Client: How does a binder grip an exposed strand and a hydrophobic groove when charged side chains surround both? That is the problem on small ubiquitin-related modifier 2, and I have a 78-residue minibinder for it.

Target: MNNDHINLKVAGQDGSVVQFKIKRHTPLSKLMKAYCERQGLSMRQIRFRFDGQPINETDTPAQLEMEDEDTIDVFQQ

Starting binder: SDPGDVYEQHPKVIELHQMVKSGPDLEAALRRGDAVRAELVAKKAEFPKDSAEFHYYKNNVDSVDDYREELRARIAAQ

In silico complex, binder last:
């Protein structure tokens, strides 16, 4: 649906950014898995944070009140 | 869940989005959207139906079409 998606940036510690569209009610775990697959990383090796808070497996963009162009930060564990 | 739930944005679609958001010239953004759409459709046709590449290009064509629809509505409202 046209307004169902938002654009999110996933920022690595190396300054890299990958941009995704995701439906507002889709679990962010699906985005995190897509990012790991693209980067060749294991979910066990990294953590994802939004506004300094860990992102839980079942969190959705809607639940976290994410806005268009918001950034998810990636950290090595 | 469907393959359109989450997907990576194509660089030219990212650029188009910025023109839609911040550019004052809606007609120029629409012309760019038409050109980007044609390019992505041509790339999509190079891959087997239901391949990962096909879905990537299909999702990004759909994204361009969403921007084109928005632009047409805004142009009509001027």
């Amino acid at each position: 649906m046209n307004n169902d998606h938002i654009n999110l940036k996933v920022a690595g510690q190396d300054g890299s950014v990958v941009q995704f569209k995701i439906k507002r009610h889709t679990p962010l775990s699906k985005l995190m898995k897509a990012y790991c697959e693209r980067q060749g990383l294991s979910m066990r090796q990294i953590r994802f944070r939004f506004d300094g808070q860990p992102i839980n497996e079942t969190d959705t963009p809607a639940q976290l009140e994410m806005e268009d162009e918001d950034t998810i930060d990636v950290f090595q564990q | 869940s469907d393959p359109g739930d989450v997907y990576e944005q194509h660089p030219k679609v990212i650029e188009l989005h910025q023109m839609v958001k911040s550019g004052p010239d809606l007609e120029a953004a629409l012309r760019r959207g038409d050109a980007v759409r044609a390019e992505l459709v041509a790339k999509k046709a190079e891959f087997p139906k239901d391949s990962a590449e096909f879905h990537y290009y299909k999702n990004n064509v759909d994204s361009v079409d969403d921007y084109r629809e928005e632009l047409r509505a805004r142009i009509a409202a001027q």

Consultant: It needs backbone hydrogen bonds, packing and complementary charge together. The binder's short strand pairs with the target strand running through Gln19, Lys21 and Lys23, while an acidic loop and two helices add contacts alongside. All structures and binding effects here are computed rather than measured, and may be mistaken. Each candidate is compared with the parent, the best design so far, and every substitution is in the binder.

Client: What comes of Ser1 to Tyr, Gln9 to Ser and His17 to Lys?

Consultant: Predicted binding is essentially unchanged, so the parent stays. Ser9 keeps the backbone hydrogen bond to target Gln19 but stops touching target Asn7, Phe20 and Lys21. In the first helix, Lys17 trades hydrogen bonds for salt bridges to target Asp68 and Glu69, perhaps compensating. Tyr1, like serine, only grazes the target.

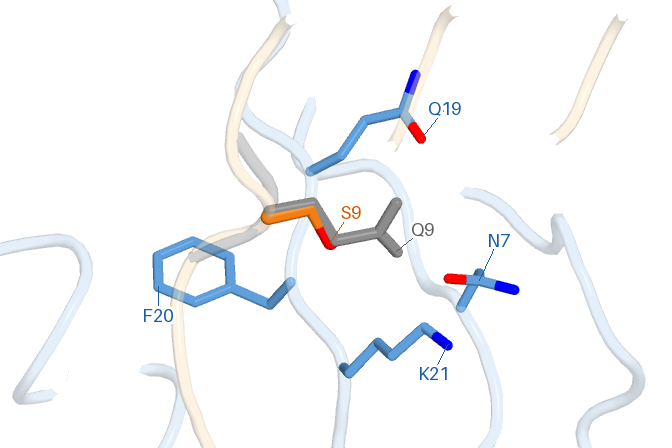
Gln9 to Ser, with the old side chain gray, the new one orange, and target Asn7, Gln19, Phe20 and Lys21 blue. Only one of the repeated predictions is pictured each time, with dashes for its possible hydrogen bonds; the discussion ignores those that don't recur across predictions.

Client: And Ser1 to Tyr with Glu8 to Ala?

Consultant: That reduces predicted binding. Glu8, on the binder's strand, lies against target Val18, Phe20 and Arg38 and forms a salt bridge with the arginine. Alanine loses both the bridge and Val18, a plausible cause, since position 1 remains peripheral.

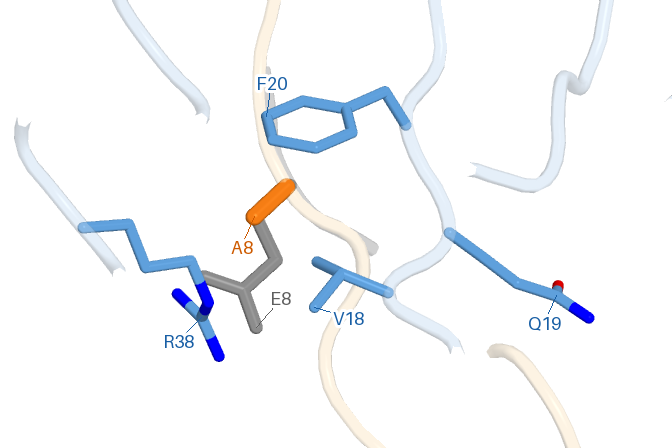
Glu8 to Ala beside target Val18, Phe20 and Arg38.

Client: What about Glu8 to Pro with Gln9 to Lys?

Consultant: Predicted binding is about unchanged. Pro8 also gives up target Val18 and the Arg38 salt bridge, while Lys9 keeps most of glutamine's contacts and hydrogen-bonds to target Asn7. The bridge seems dispensable, at least in this combination.

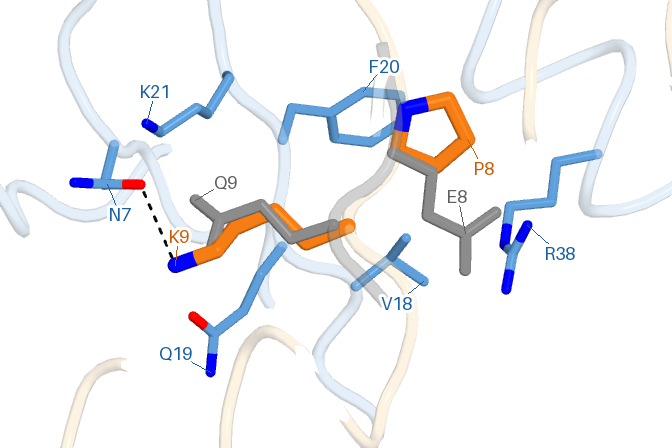
Glu8 to Pro and Gln9 to Lys, with target Asn7, Gln19, Phe20 and Arg38.

Client: How do Val6 to Leu and Tyr7 to Lys fare?

Consultant: Predicted binding is greatly reduced. Leu6 meets the same groove as valine, formed by target Phe20, Ile22, Lys30 and Leu31, though it may fit less well. Lys7 retains the backbone bond to target Lys21 but no longer rests against it, and binder Ser63 and Tyr67 lose their hydrogen bonds to that lysine. Repulsion between positive charges may contribute.

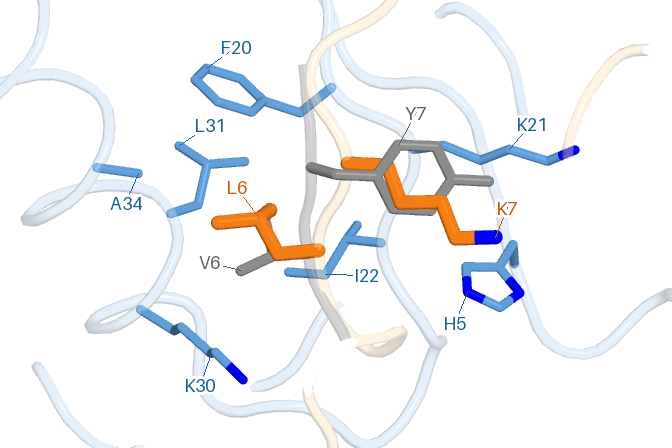
Val6 to Leu and Tyr7 to Lys, among target Phe20, Lys21, Ile22 and Leu31.

Client: Suppose the substitutions are Tyr7 to Met and Glu8 to Tyr.

Consultant: They sharply reduce predicted binding. The binder cannot be placed reliably, so its new contacts are unknown. The pair removes a ring beside target Lys21 and an acid beside target Arg38, but neither can be blamed alone.

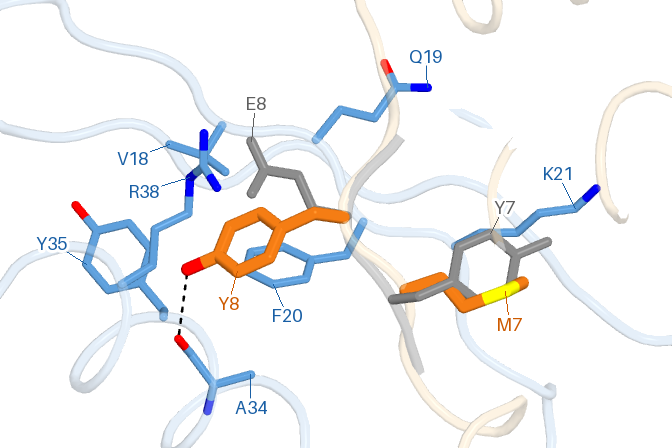
Tyr7 to Met and Glu8 to Tyr, near target Phe20, Lys21 and Arg38.

Client: What of Asp5 to Trp, Gln9 to His and Asp66 to Tyr?

Consultant: Again predicted binding is much reduced, with no trustworthy structure. In the parent, the loop residue Asp5 forms salt bridges to target Lys23 and Lys30. A bulky, neutral tryptophan cannot replace those, though the other substitutions may matter too.

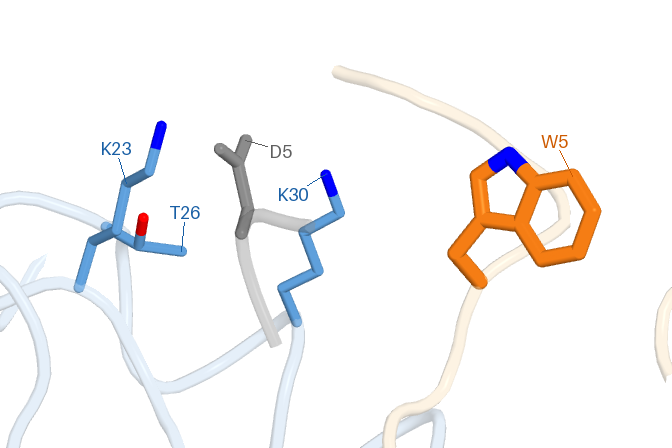
Asp5 to Trp laid onto the parent's pose, with target Lys23, Thr26 and Lys30.

Client: In the helices, what about Ile14 to Pro, Tyr67 to Ser and Glu69 to Ala?

Consultant: This candidate has reduced predicted binding. Pro14 still touches target Gln19, but proline tends to disrupt helices. The shortened side chains at 67 and 69 lose their hydrogen bonds to target Lys21 and Asn2, respectively, and binder Ser63 also lets go of that lysine.

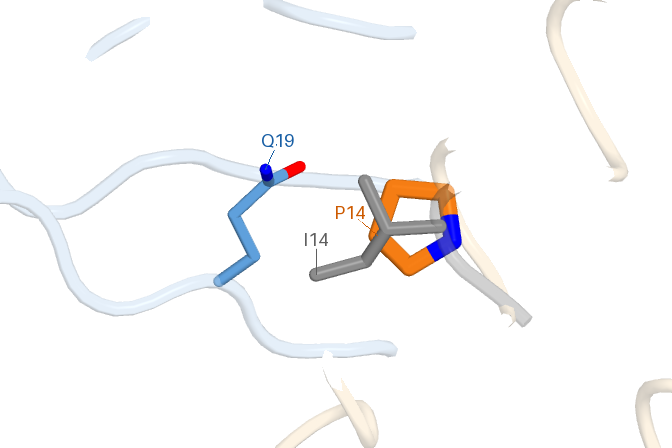
Ile14 to Pro next to target Gln19.

Client: And Tyr7 to Trp with Ile14 to Ser?

Consultant: Predicted binding is reduced. Trp7 keeps target Lys21 and adds target His5, yet Ser14 scarcely reaches target Gln19, and some packing disappears elsewhere. Those losses may outweigh whatever the larger ring offers.

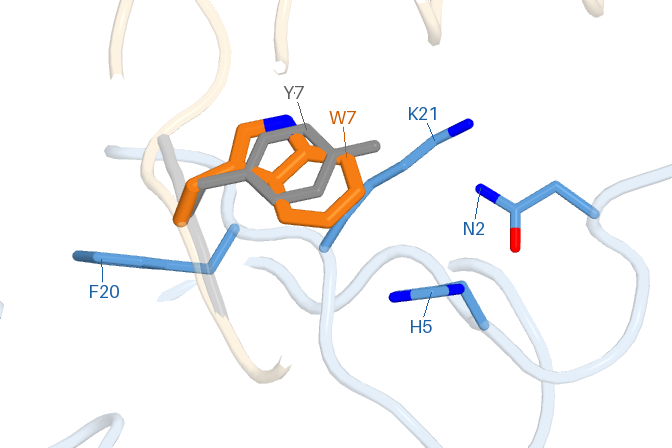
Tyr7 to Trp beside target His5 and Lys21.

Client: What happens with Glu8 to Val and Phe54 to Trp?

Consultant: Predicted binding is improved, and this becomes the parent. Val8 keeps contact with target Val18, Phe20 and Arg38 without the salt bridge. Valine favors strands and plausibly suits this largely nonpolar patch. Position 54, in the third helix, has no lasting target contact before or after, but could contribute through the fold.

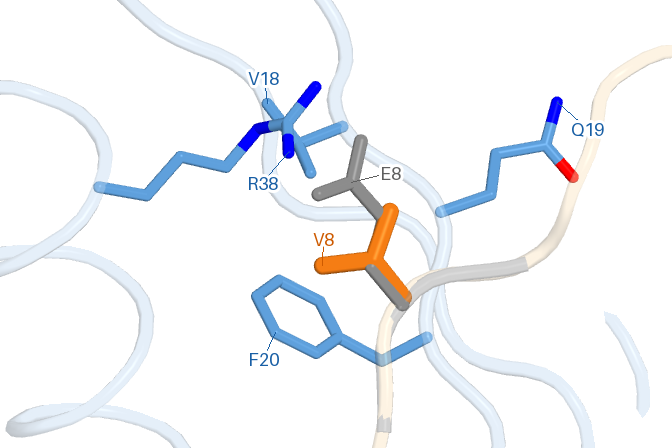
Glu8 to Val against target Val18, Phe20 and Arg38.

Client: On that parent, what do Asp5 to Pro and Tyr67 to Asp do?

Consultant: They reduce predicted binding severely. Proline has neither a charge nor a backbone NH, and position 5 loses its backbone bond to target Lys23 along with both salt bridges. Binder Gly4 loses its bond to target His5. Asp67 drops the hydrogen bond to target Lys21, although binder Asp66 now pairs with that lysine.

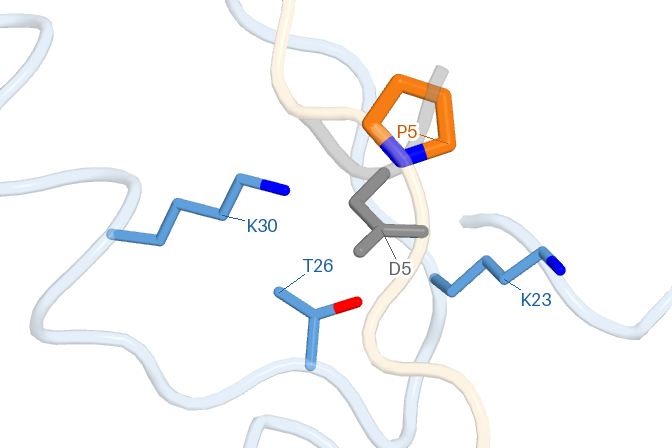
Asp5 to Pro, with target Lys23, Thr26 and Lys30.

Client: How about Tyr7 to Phe with Gln9 to Ala?

Consultant: The pair improves predicted binding and is carried forward. Phe7 preserves the packing and backbone bond with target Lys21 and also meets target His5. Ala9 gives up hydrogen bonds to target Asn7 and Phe20 but keeps the backbone bond to target Gln19. The ring may sit better, and glutamine's polar side chain appears unnecessary.

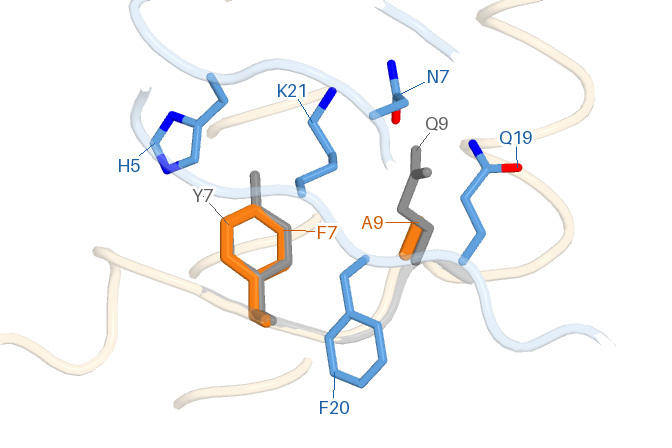
Tyr7 to Phe and Gln9 to Ala, along target His5, Asn7, Gln19 and Lys21.

Client: What follows from Asp2 to Glu, Phe7 to Asp and Ile14 to Ala?

Consultant: Predicted binding is greatly reduced. Asp7 holds the backbone bond but loses the ring's packing against target His5 and Lys21, suggesting that opposite charge is no substitute for a broad surface. Glu2 also loses a hydrogen bond to target Lys30, while Ala14 still touches target Gln19.

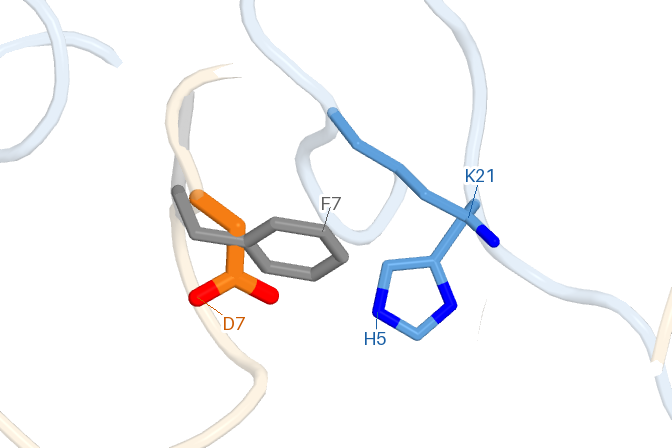
Phe7 to Asp near target His5 and Lys21.

Client: And Phe7 to Ile, Asp66 to Glu and Glu69 to Phe?

Consultant: Here too predicted binding is strongly reduced. Ile7 touches target Lys21 but misses target His5, and binder Ala9 loses packing on target Gln19 and Lys21. Hydrophobicity alone may not suffice at 7. However, Phe69 also forfeits a hydrogen bond to target Asn2, while Glu66 stays marginal.

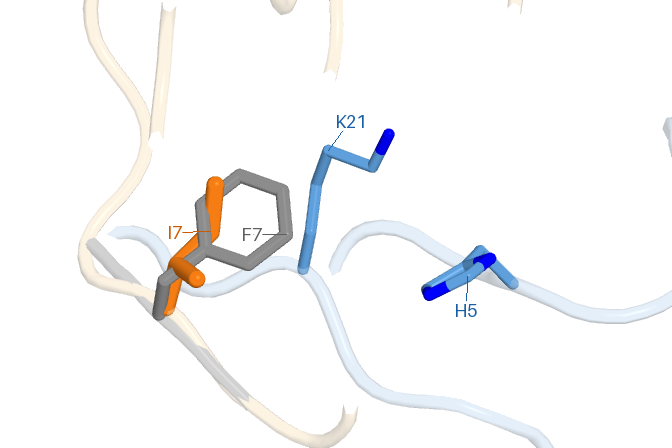
Phe7 to Ile, with target His5 and Lys21.

Client: What about Val6 to Phe with Tyr67 to Phe?

Consultant: Predicted binding is heavily reduced, and no dependable pose emerges. Val6 sits against target Ile22, Lys30 and Leu31, where a ring may be too large. Phe67 also lacks the hydroxyl that bonds to target Lys21.

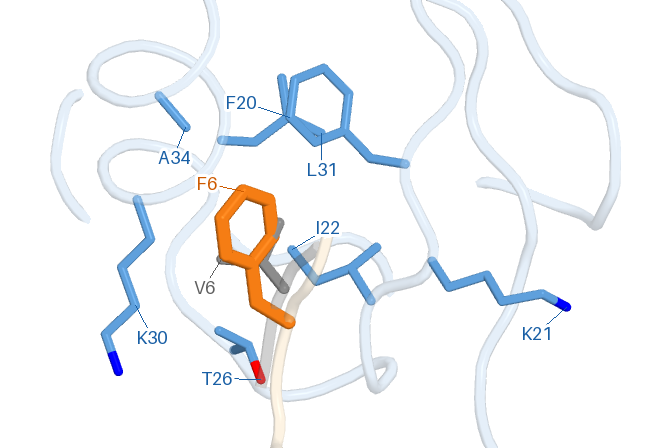
Val6 to Phe among target Phe20, Ile22, Lys30 and Leu31.

Client: How do Val61 to Ile and Ser63 to Ala compare?

Consultant: They leave predicted binding roughly unchanged and are not adopted. Position 61 stays off the interface. Ala63 loses serine's hydrogen bond to target Lys21 but remains against it, and binder Tyr67 gains packing there, possibly an even trade.

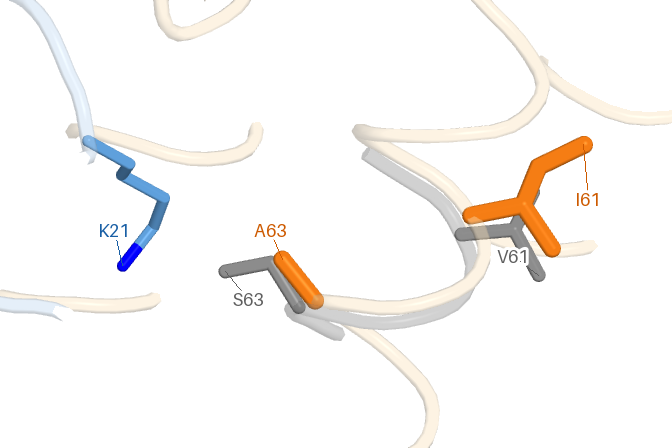
Val61 to Ile and Ser63 to Ala, with target Lys21.

Client: What if Ser63 to Ala comes with Ser1 to Asp and His55 to Tyr?

Consultant: Then predicted binding is improved, giving a new parent. Ser1 only brushes target Lys30, whereas Asp1 forms a salt bridge with it. Ala63 behaves as before, and Tyr55 makes no stable target contact. The added charge is the likeliest explanation, though it is not tested alone.

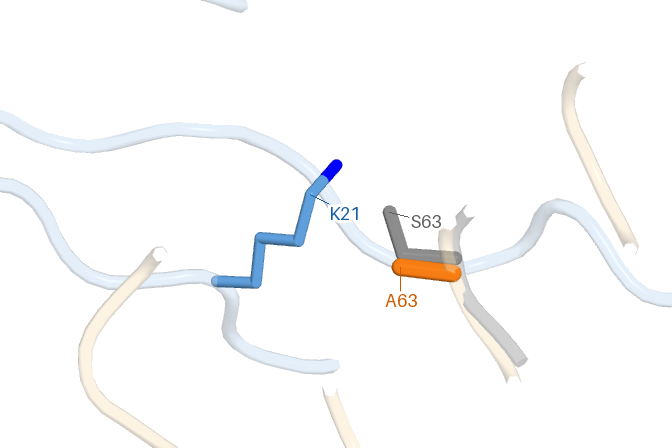
Ser63 to Ala beside target Lys21.

Client: And Asp2 to His, Gln18 to Asp and Glu69 to Val?

Consultant: These reduce predicted binding. His2 loses the salt bridge to target Lys23 and the hydrogen bond to target Lys30. Gln18 hydrogen-bonds to target Glu69, whereas Asp18 brings a like charge close to it, so both changes look electrostatically unfavorable. The binder's own position 69 hardly touches the target either way.

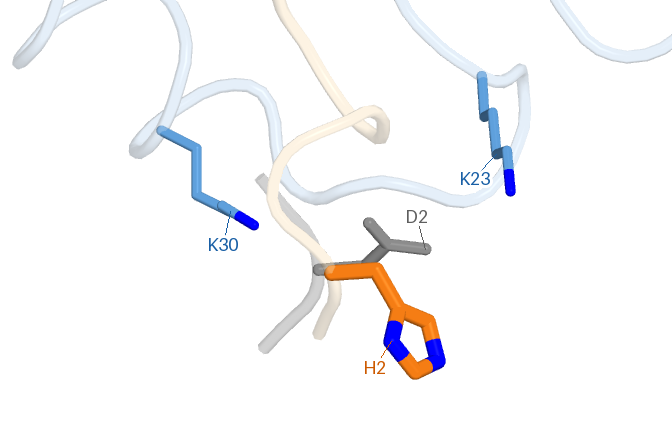
Asp2 to His near target Lys23 and Lys30.

Client: What do Val8 to Glu and Ala9 to Pro give?

Consultant: Predicted binding is reduced. Glu8 regains the salt bridge to target Arg38 but leaves target Val18 and Phe20. Pro9 touches more of the target, yet without an NH it loses the backbone bond to target Gln19. The binder's acidic loop also loses contacts with target Lys30. One salt bridge apparently cannot repay all that.

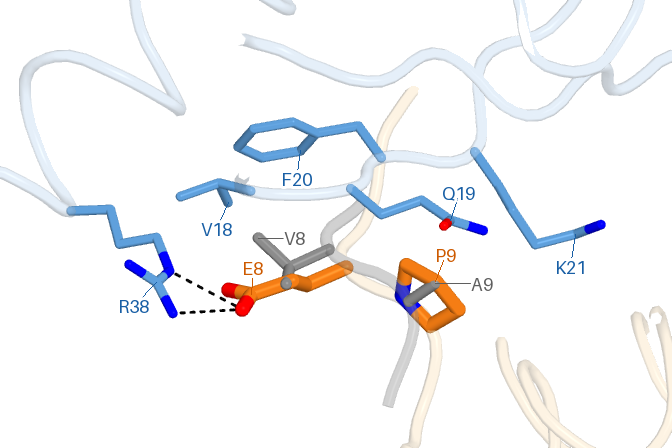
Val8 to Glu and Ala9 to Pro, with target Val18, Gln19, Phe20 and Arg38.

Client: Which design comes out best overall?

Consultant: The one carrying Ser1 to Asp, Tyr7 to Phe, Glu8 to Val, Gln9 to Ala, Phe54 to Trp, His55 to Tyr and Ser63 to Ala. Its predicted binding is greatly improved over the start, and its interface is modelled with confidence.

Final binder: DDPGDVFVAHPKVIELHQMVKSGPDLEAALRRGDAVRAELVAKKAEFPKDSAEWYYYKNNVDAVDDYREELRARIAAQ

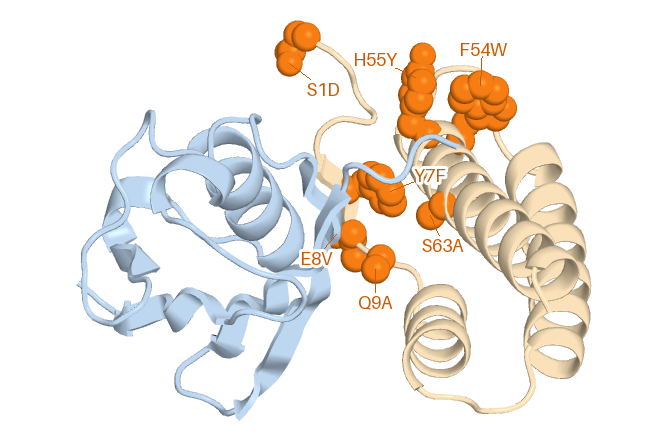
The whole final complex, with the target pale blue, the binder pale orange, and side chains that differ from the start as orange spheres.

Client: So what does this target want from a binder?

Consultant: The predictions favor backbone pairing from binder positions 5, 7 and 9 to target Lys23, Lys21 and Gln19. Because the substitutions come in groups, side-chain preferences are inferences: a compact valine at 6 for the groove, phenylalanine at 7 against target His5 and Lys21, and valine at 8 over target Val18 and Phe20. Alanine suffices at 9.

Around that strand, they favor aspartates at 1, 2 and 5 facing target Lys23 and Lys30, isoleucine at 14 against target Gln19, and tyrosine at 67 beside target Lys21. Binder positions 17, 18 and 21 suit hydrogen-bond donors or positive charges facing the acidic patch around target Glu69. They disfavor extra bulk at 6, charged or nonaromatic residues at 7, an acid at 18, and proline at 5 or 9, where the backbone bonds to the target.